The target is acylphosphatase.

Target sequence: MLMLRAVVRGRVQGVGFRYFVQRRAESIGLTGWVKNLYSGDVQLEACGSDEQVSALIEELRKGPPMSDVSDVEYSTEPADKSPFLSFDVRF

Starting minibinder sequence: QKKKLSEEEVEKEIRSARLDIVDFIIEAEEIKKNGEKGYKEFKRFFKKFIKKLLKFYKFVPDDKEVSSFIEKIIDIALSIYKEAIKEIKKKQ

All structures and effects on binding here are computational predictions, not measurements.

## Round 1: Glu27 and Gly38

Problem: Binder Glu27 rests against target Tyr19, while binder Gly38 has no steady contact. Is a variant with Glu27 to Met and Gly38 to Gln worse at binding than the starting design?

Solution: No, it is predicted to be better, and becomes the running best. Both new side chains touch target Tyr19, and binder Phe45 now reaches target Arg18. Fuller coverage of the tyrosine ring may explain the gain, though neither change is tested alone.

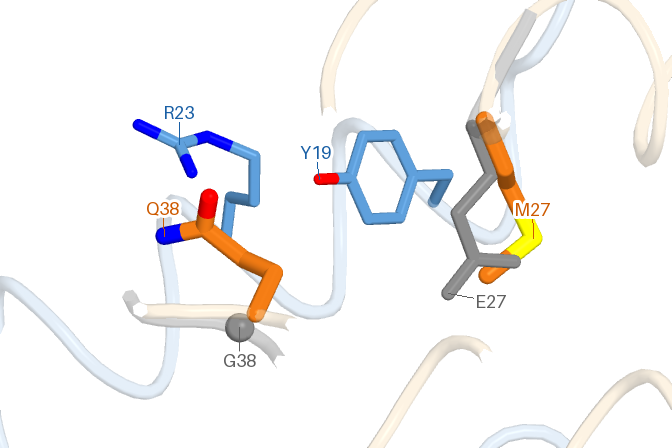
Glu27 to Met and Gly38 to Gln near target Tyr19 and Arg23, with old side chains gray, new ones orange and target residues blue. Only one of the repeated predictions is pictured each time, with dashes for its possible hydrogen bonds; only those that persist from model to model count as bonds in the text.

## Round 2: Glu30, Phe45 and Lys48

Problem: Binder Glu30 touches target Tyr19, and binder Phe45 lies against target Arg18, Val89 and Phe91. Binder Lys48 touches Phe91 and hydrogen-bonds to the Val89 backbone. Would Glu30 to Ile, Phe45 to Tyr and Lys48 to Arg disrupt binding?

Solution: Yes, predicted binding is badly disrupted, and the changes are dropped. Ile30 and Arg48 preserve the old contacts, but Tyr45 loses Arg18, and binder Glu41 loses its packing against target Gln22. The added hydroxyl may fit poorly here.

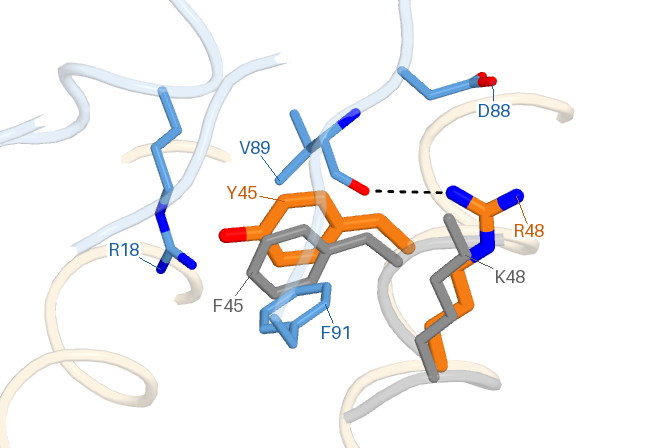
Phe45 to Tyr and Lys48 to Arg beside target Arg18, Asp88, Val89 and Phe91.

## Round 3: Glu30, Gln38 and Ser68

Problem: Binder Glu30 and Gln38 both touch target Tyr19, while Ser68, on the binder's third helix, has no steady contact. How do Glu30 to Asp, Gln38 to Ala and Ser68 to Lys rate as modifications?

Solution: Beneficial, the prediction says, and all are carried forward. Asp30 still touches Tyr19, adding a hydrogen bond to it and a salt bridge to target Arg23. Binder Glu41 gains a hydrogen bond to target Gln22. Ala38 only grazes Tyr19 and Lys68 finds no partner, so the shorter, apparently better placed acid is the likeliest contributor.

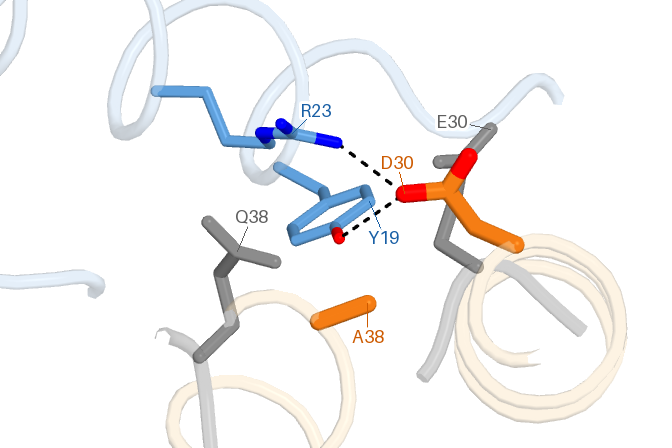
Glu30 to Asp and Gln38 to Ala beside target Tyr19 and Arg23.

## Round 4: Glu13 and Phe45

Problem: Binder Glu13 hydrogen-bonds to target Tyr38, and binder Phe45 meets target Arg18, Val89 and Phe91. Would Glu13 to Gln and Phe45 to His be a step backward?

Solution: Yes, modelled binding worsens sharply. Gln13 keeps its bond, and His45 trades the Arg18 contact for a hydrogen bond to target Gln22. Binder Asp23 and Lys48 lose bonds to the target backbone at Val15 and Val89, and binder Leu19 leaves target Gly14. A smaller, more polar ring may seat the binder less well.

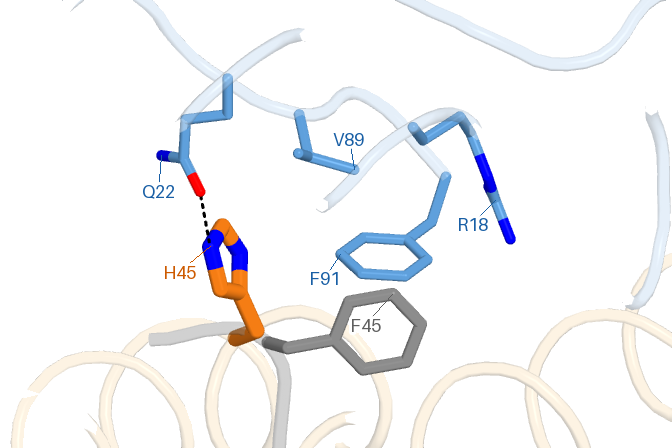
Phe45 to His among target Arg18, Gln22, Val89 and Phe91.

## Round 5: Asp30 and Phe49

Problem: Binder Asp30 engages target Tyr19 and Arg23, and binder Phe49 leans on target Phe91. Do Asp30 to Ser and Phe49 to Tyr leave affinity intact?

Solution: No, predicted affinity drops steeply. Ser30 still bonds to Tyr19 and Tyr49 still meets Phe91, but neutral serine cannot form the Arg23 salt bridge, a plausible cost. Hydrogen bonds from binder Asp23 to target Val15 and binder Glu41 to target Gln22 also disappear.

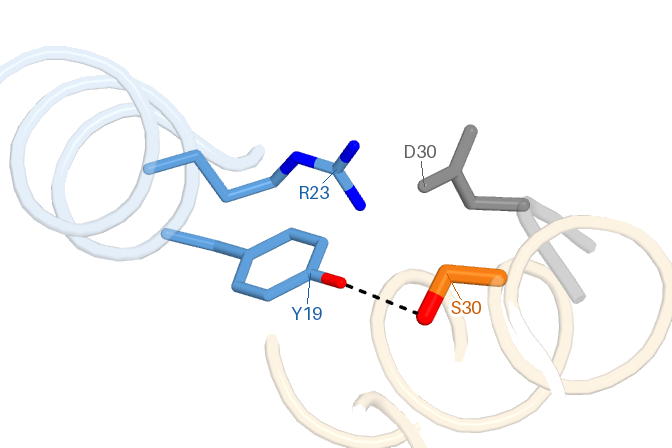
Asp30 to Ser beside target Tyr19 and Arg23.

## Round 6: Lys3 and Lys12

Problem: Binder Lys3 sits in a loop without steady target contact, and Lys12, on the first helix, lies against target Tyr38. Do Lys3 to Arg and Lys12 to Leu strengthen or weaken the complex?

Solution: They are predicted to strengthen it, and both join the running best. Leu12 keeps the Tyr38 contact, and binder Glu13 now nestles against that residue too. Arg3 has no steady partner, so the gain probably reflects a nonpolar leucine suiting the aromatic ring.

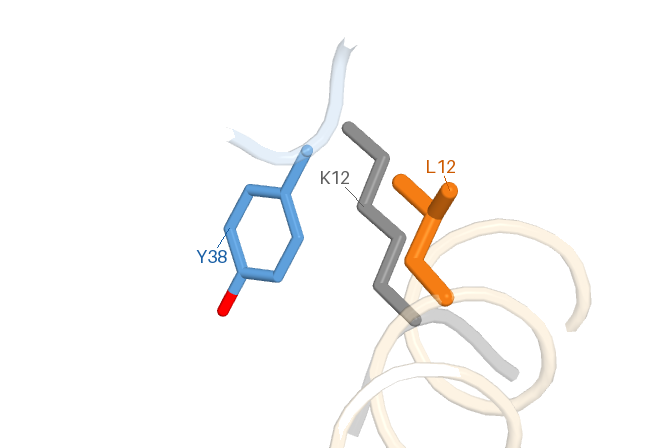
Lys12 to Leu beside target Tyr38.

## Round 7: Asn34 and Lys90

Problem: Binder Asn34 just brushes target Arg23, and binder Lys90 makes no lasting contact. Is a variant with Asn34 to Arg and Lys90 to Ala worse at binding than the running best?

Solution: Yes, it is computed to be far worse. Ala90 stays out of contact. Arg34 hydrogen-bonds to target Tyr19 but presses its positive charge against Arg23, and binder Glu41 loses its bond to target Gln22. Repulsion may outweigh the new bond.

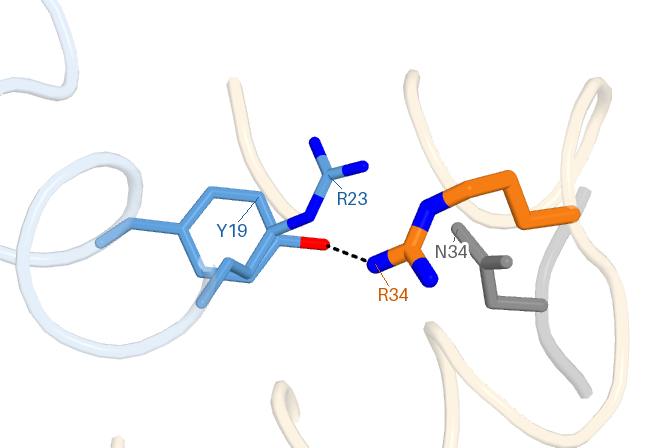
Asn34 to Arg beside target Tyr19 and Arg23.

## Round 8: Leu19, Val22 and Asn34

Problem: Binder Leu19 covers target loop residues Gln13 and Gly14, binder Val22 also touches Gly14, and binder Asn34 skims target Arg23. Would Leu19 to Phe, Val22 to Ala and Asn34 to Arg disrupt binding?

Solution: Yes, severe disruption is predicted. The binder cannot be placed reliably, so its contacts offer no explanation. Adding bulk at one position while removing it nearby could spoil the fit against the loop.

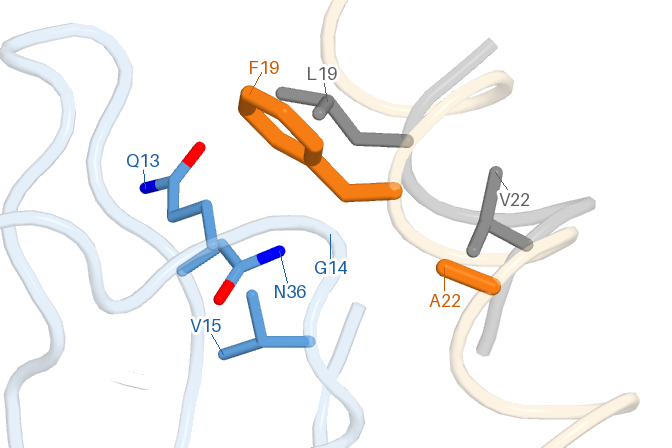
Leu19 to Phe and Val22 to Ala with target Gln13, Gly14, Val15 and Asn36.

## Round 9: Leu19 and Lys48

Problem: Binder Leu19 touches target Gln13 and Gly14, while binder Lys48 engages the target's Val89 backbone and Phe91. How do Leu19 to Phe and Lys48 to Arg rate?

Solution: Very harmful, by prediction. Both new residues keep those partners, but the binder shifts. Its Asp23 loses the bond to target Val15, and its Ile26 parts from target Gly16. The larger side chains may nudge the first helix out of place.

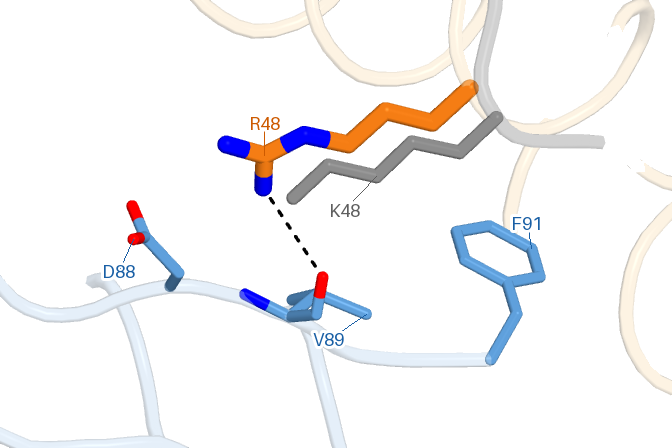
Lys48 to Arg beside target Asp88, Val89 and Phe91.

## Round 10: Glu13 and Leu19

Problem: Binder Glu13 touches and hydrogen-bonds to target Tyr38, and binder Leu19 covers target Gln13 and Gly14. Would Glu13 to Val and Leu19 to Ser be a step backward?

Solution: Yes, predicted binding worsens. Val13 loses Tyr38, and binder Ile26 loses target Gly16. Ser19 hydrogen-bonds to the target's Gly14 backbone and Asn36, but these bonds apparently do not repay the lost contacts.

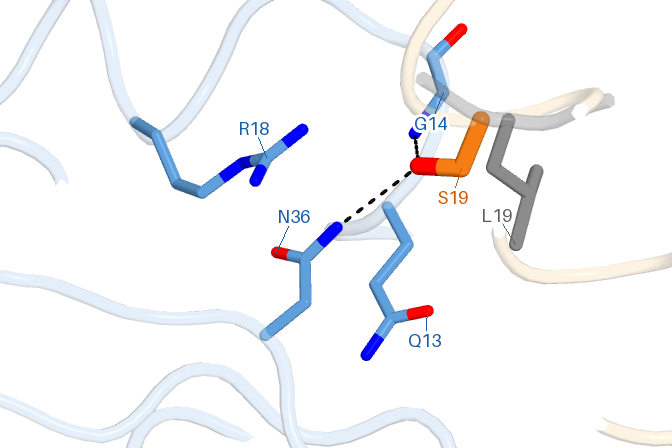
Leu19 to Ser among target Gln13, Gly14, Arg18 and Asn36.

## Round 11: Lys48, Phe49 and Ile80

Problem: Binder Lys48 and Phe49 touch target Phe91, with Lys48 also bonding to target Val89. Binder Ile80 has no steady target contact. Do Lys48 to Arg, Phe49 to Leu and Ile80 to Val leave affinity intact?

Solution: No, computed affinity falls greatly. The contacts are unchanged and do not explain it. Every variant with Arg48 has fared badly, though always alongside other changes.

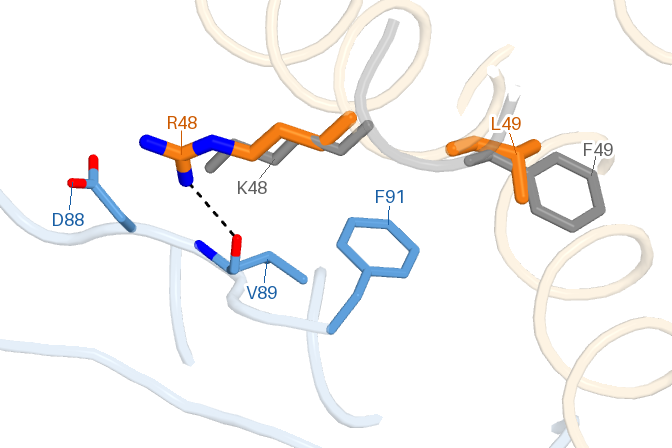
Lys48 to Arg and Phe49 to Leu beside target Asp88, Val89 and Phe91.

## Round 12: Met27, Ala38 and Arg44

Problem: Binder Met27 rests on target Tyr19, which binder Ala38 scarcely reaches. Binder Arg44 forms a salt bridge with target Asp88. Do Met27 to Ile, Ala38 to Gln and Arg44 to Ala strengthen or weaken the complex?

Solution: They greatly weaken the modelled complex, and no dependable arrangement emerges. Gln38 was part of an earlier gain, so suspicion falls more on removing the salt bridge or replacing flexible methionine with branched isoleucine.

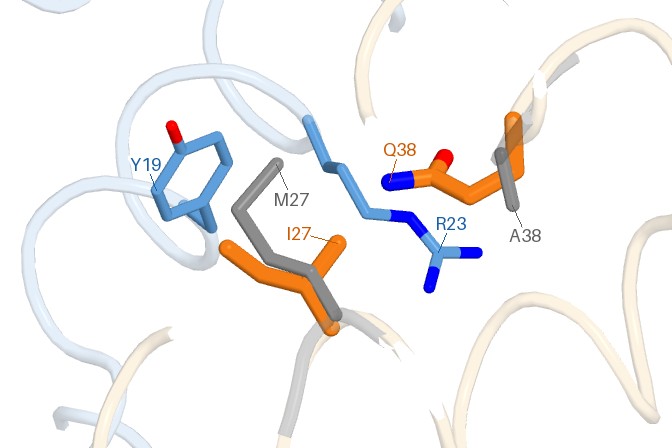
Met27 to Ile and Ala38 to Gln with target Tyr19 and Arg23.

## Round 13: Leu19 and Asn34

Problem: Binder Leu19 lies on target Gln13 and Gly14, and binder Asn34 grazes target Arg23. Is a variant with Leu19 to Phe and Asn34 to Arg worse at binding than the running best?

Solution: Yes, it is predicted to be much worse, with a position too uncertain to read contacts from. This pair thus reproduces the outcome of round 8 even with binder Val22 retained.

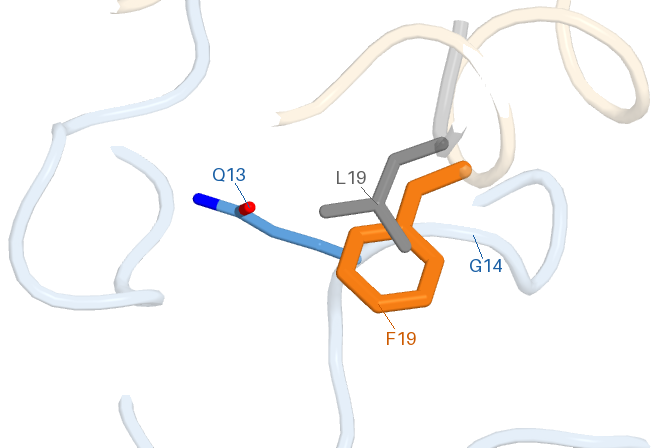
Leu19 to Phe with target Gln13 and Gly14.

## Round 14: Phe45 and Lys48

Problem: Binder Phe45 and Lys48 both engage target Val89 and Phe91, and Phe45 also meets target Arg18. Would Phe45 to Tyr and Lys48 to Trp disrupt binding?

Solution: Yes, predicted binding suffers heavily. The binder docks differently, with Tyr45 on target Tyr19. Trp48 touches target Arg18, Tyr19 and Val89 and hydrogen-bonds to target Gln22. Neither reaches Phe91, suggesting that the original arrangement cannot accommodate this bulkier pair.

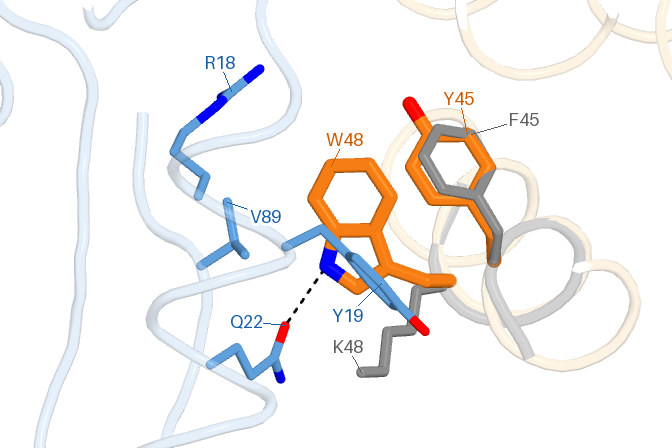
Lys48 to Trp and Phe45 to Tyr near target Arg18, Tyr19, Gln22 and Val89, with the old binder overlaid on the new pose.

## Round 15: Val22, Phe45 and Lys52

Problem: Binder Val22 touches target Gly14, binder Phe45 meets target Arg18, Val89 and Phe91, and binder Lys52 lies along Phe91. How do Val22 to Tyr, Phe45 to Tyr and Lys52 to Ile rate?

Solution: They are expected to be very harmful. Tyr22 and Ile52 keep the old partners, and binder Phe24 gains Phe91. Tyr45 leaves Arg18 and bonds to the Val89 backbone, while binder Lys48 loses its bond there and binder Glu41 loses packing against target Gln22. The hydroxyl may be displacing a useful interaction.

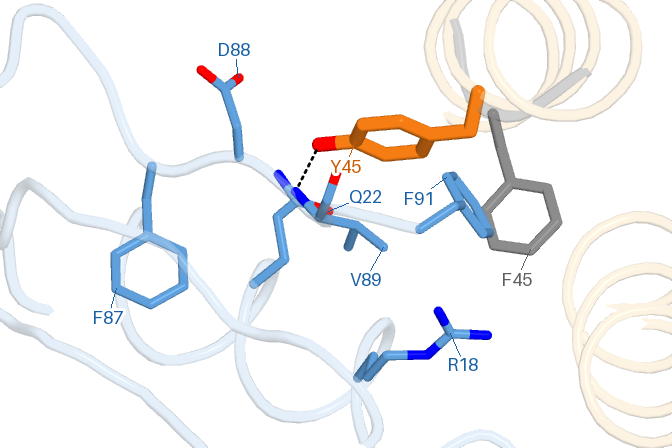
Phe45 to Tyr among target Arg18, Gln22, Phe87, Asp88, Val89 and Phe91.

## Round 16: Asp20, Asp23 and Phe49

Problem: Binder Asp20 and Asp23 form salt bridges with target Arg18, and Asp23 bonds to the target backbone at Val15 and Gly16. Binder Asp20 and Phe49 touch target Phe91. Would Asp20 to Val, Asp23 to Glu and Phe49 to Tyr be a step backward?

Solution: Yes, predicted binding is far poorer, and no trustworthy placement remains to explain why. Valine removes a charge partner for Arg18, and glutamate may be too long to fit the loop backbone.

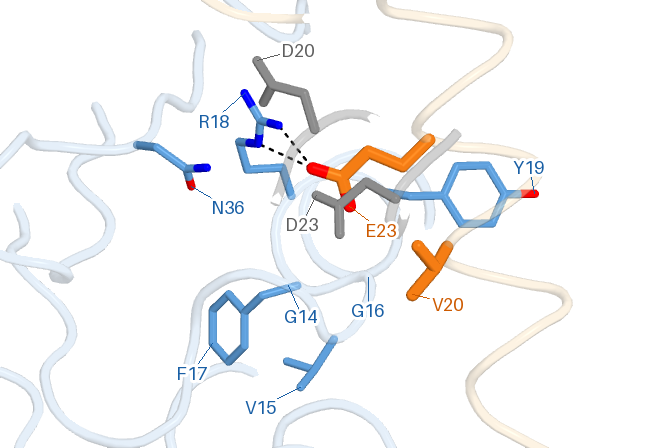
Asp23 to Glu and Asp20 to Val with target Gly14 through Tyr19 and Asn36.

## Round 17: Glu13 and Arg44

Problem: Binder Glu13 touches and hydrogen-bonds to target Tyr38, and binder Arg44 pairs with target Asp88. Do Glu13 to Leu and Arg44 to Asn leave affinity intact?

Solution: No, modelled affinity drops sharply. Leu13 and binder Ser16 both touch Tyr38, but the hydrogen bond is gone, and Asn44 has no steady partner. The extra packing probably cannot replace the lost bond and salt bridge.

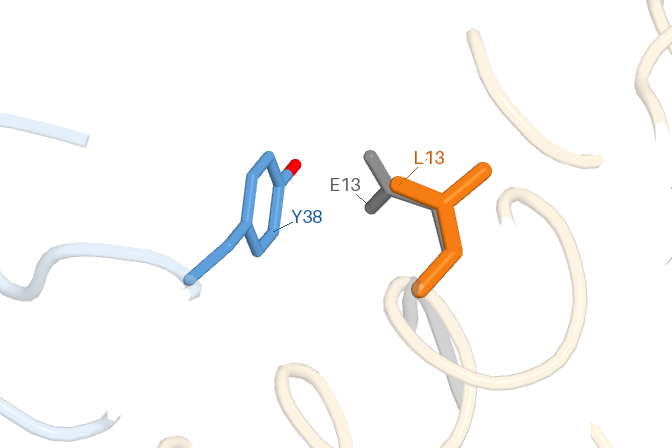
Glu13 to Leu beside target Tyr38.

## Round 18: Asn34 and Lys55

Problem: Binder Asn34 lightly touches target Arg23, and binder Lys55 has no lasting contact. Do Asn34 to Arg and Lys55 to Glu strengthen or weaken the complex?

Solution: They are predicted to weaken it greatly. Glu55 finds no partner, while Arg34 again bonds to target Tyr19 and crowds Arg23. Binder Glu41 switches from target Gln22 to Tyr19, and binder Arg44 gains a salt bridge with target Glu26. As in round 7, like charges and the disturbed Gln22 contact may outweigh the additions.

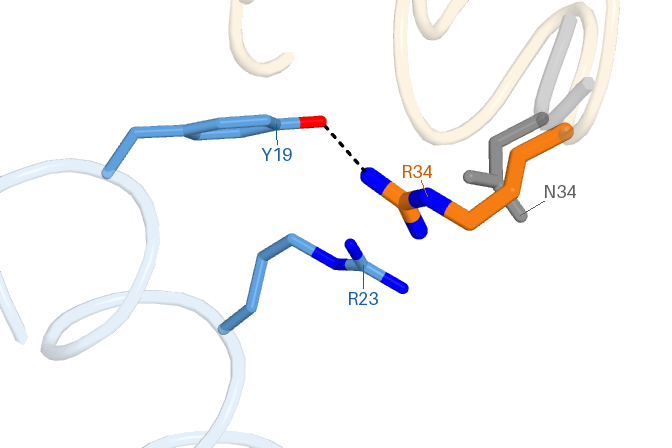
Asn34 to Arg near target Tyr19 and Arg23.

## The final design and what the predictions favor

The overall best is the round 6 design, predicted to bind far better than the start. It carries Lys3 to Arg, Lys12 to Leu, Glu27 to Met, Glu30 to Asp, Gly38 to Ala and Ser68 to Lys.

Final sequence: QKRKLSEEEVELEIRSARLDIVDFIIMAEDIKKNGEKAYKEFKRFFKKFIKKLLKFYKFVPDDKEVSKFIEKIIDIALSIYKEAIKEIKKKQ

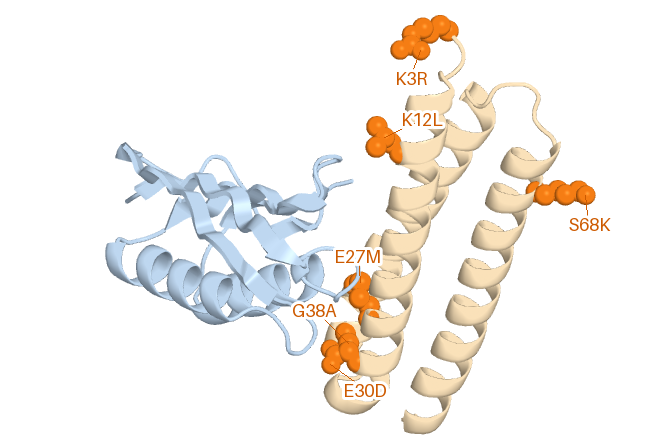
The final complex, with the target pale blue, the binder pale orange and side chains that differ from the start as orange spheres.

Because the changes come in groups, preferences at single positions are inferences. On the binder's first helix, the predictions favor nonpolar Leu12 and hydrogen-bonding Glu13 against target Tyr38. Aliphatic Leu19, Val22 and Ile26 cover the target loop from Gln13 to Gly16. Short acids at binder positions 20 and 23 pair with target Arg18, with Asp23 also holding the loop backbone. Binder Met27 and Asp30 share target Tyr19, and the aspartate complements target Arg23.

On the second helix, they favor Glu41 bonding to target Gln22 and a positive Arg44 facing target Asp88. Binder Phe45, Lys48, Phe49 and Lys52 gather plain aromatic rings and flexible chains around target Phe91, with Lys48 bonding to the target's Val89 backbone.

The predictions disfavor variants that put arginine at binder position 34, polar rings at 45, tyrosine or leucine at 49, or more bulk at 19 or 48. They also disfavor giving up a salt bridge or established packing, even where new hydrogen bonds appear in exchange.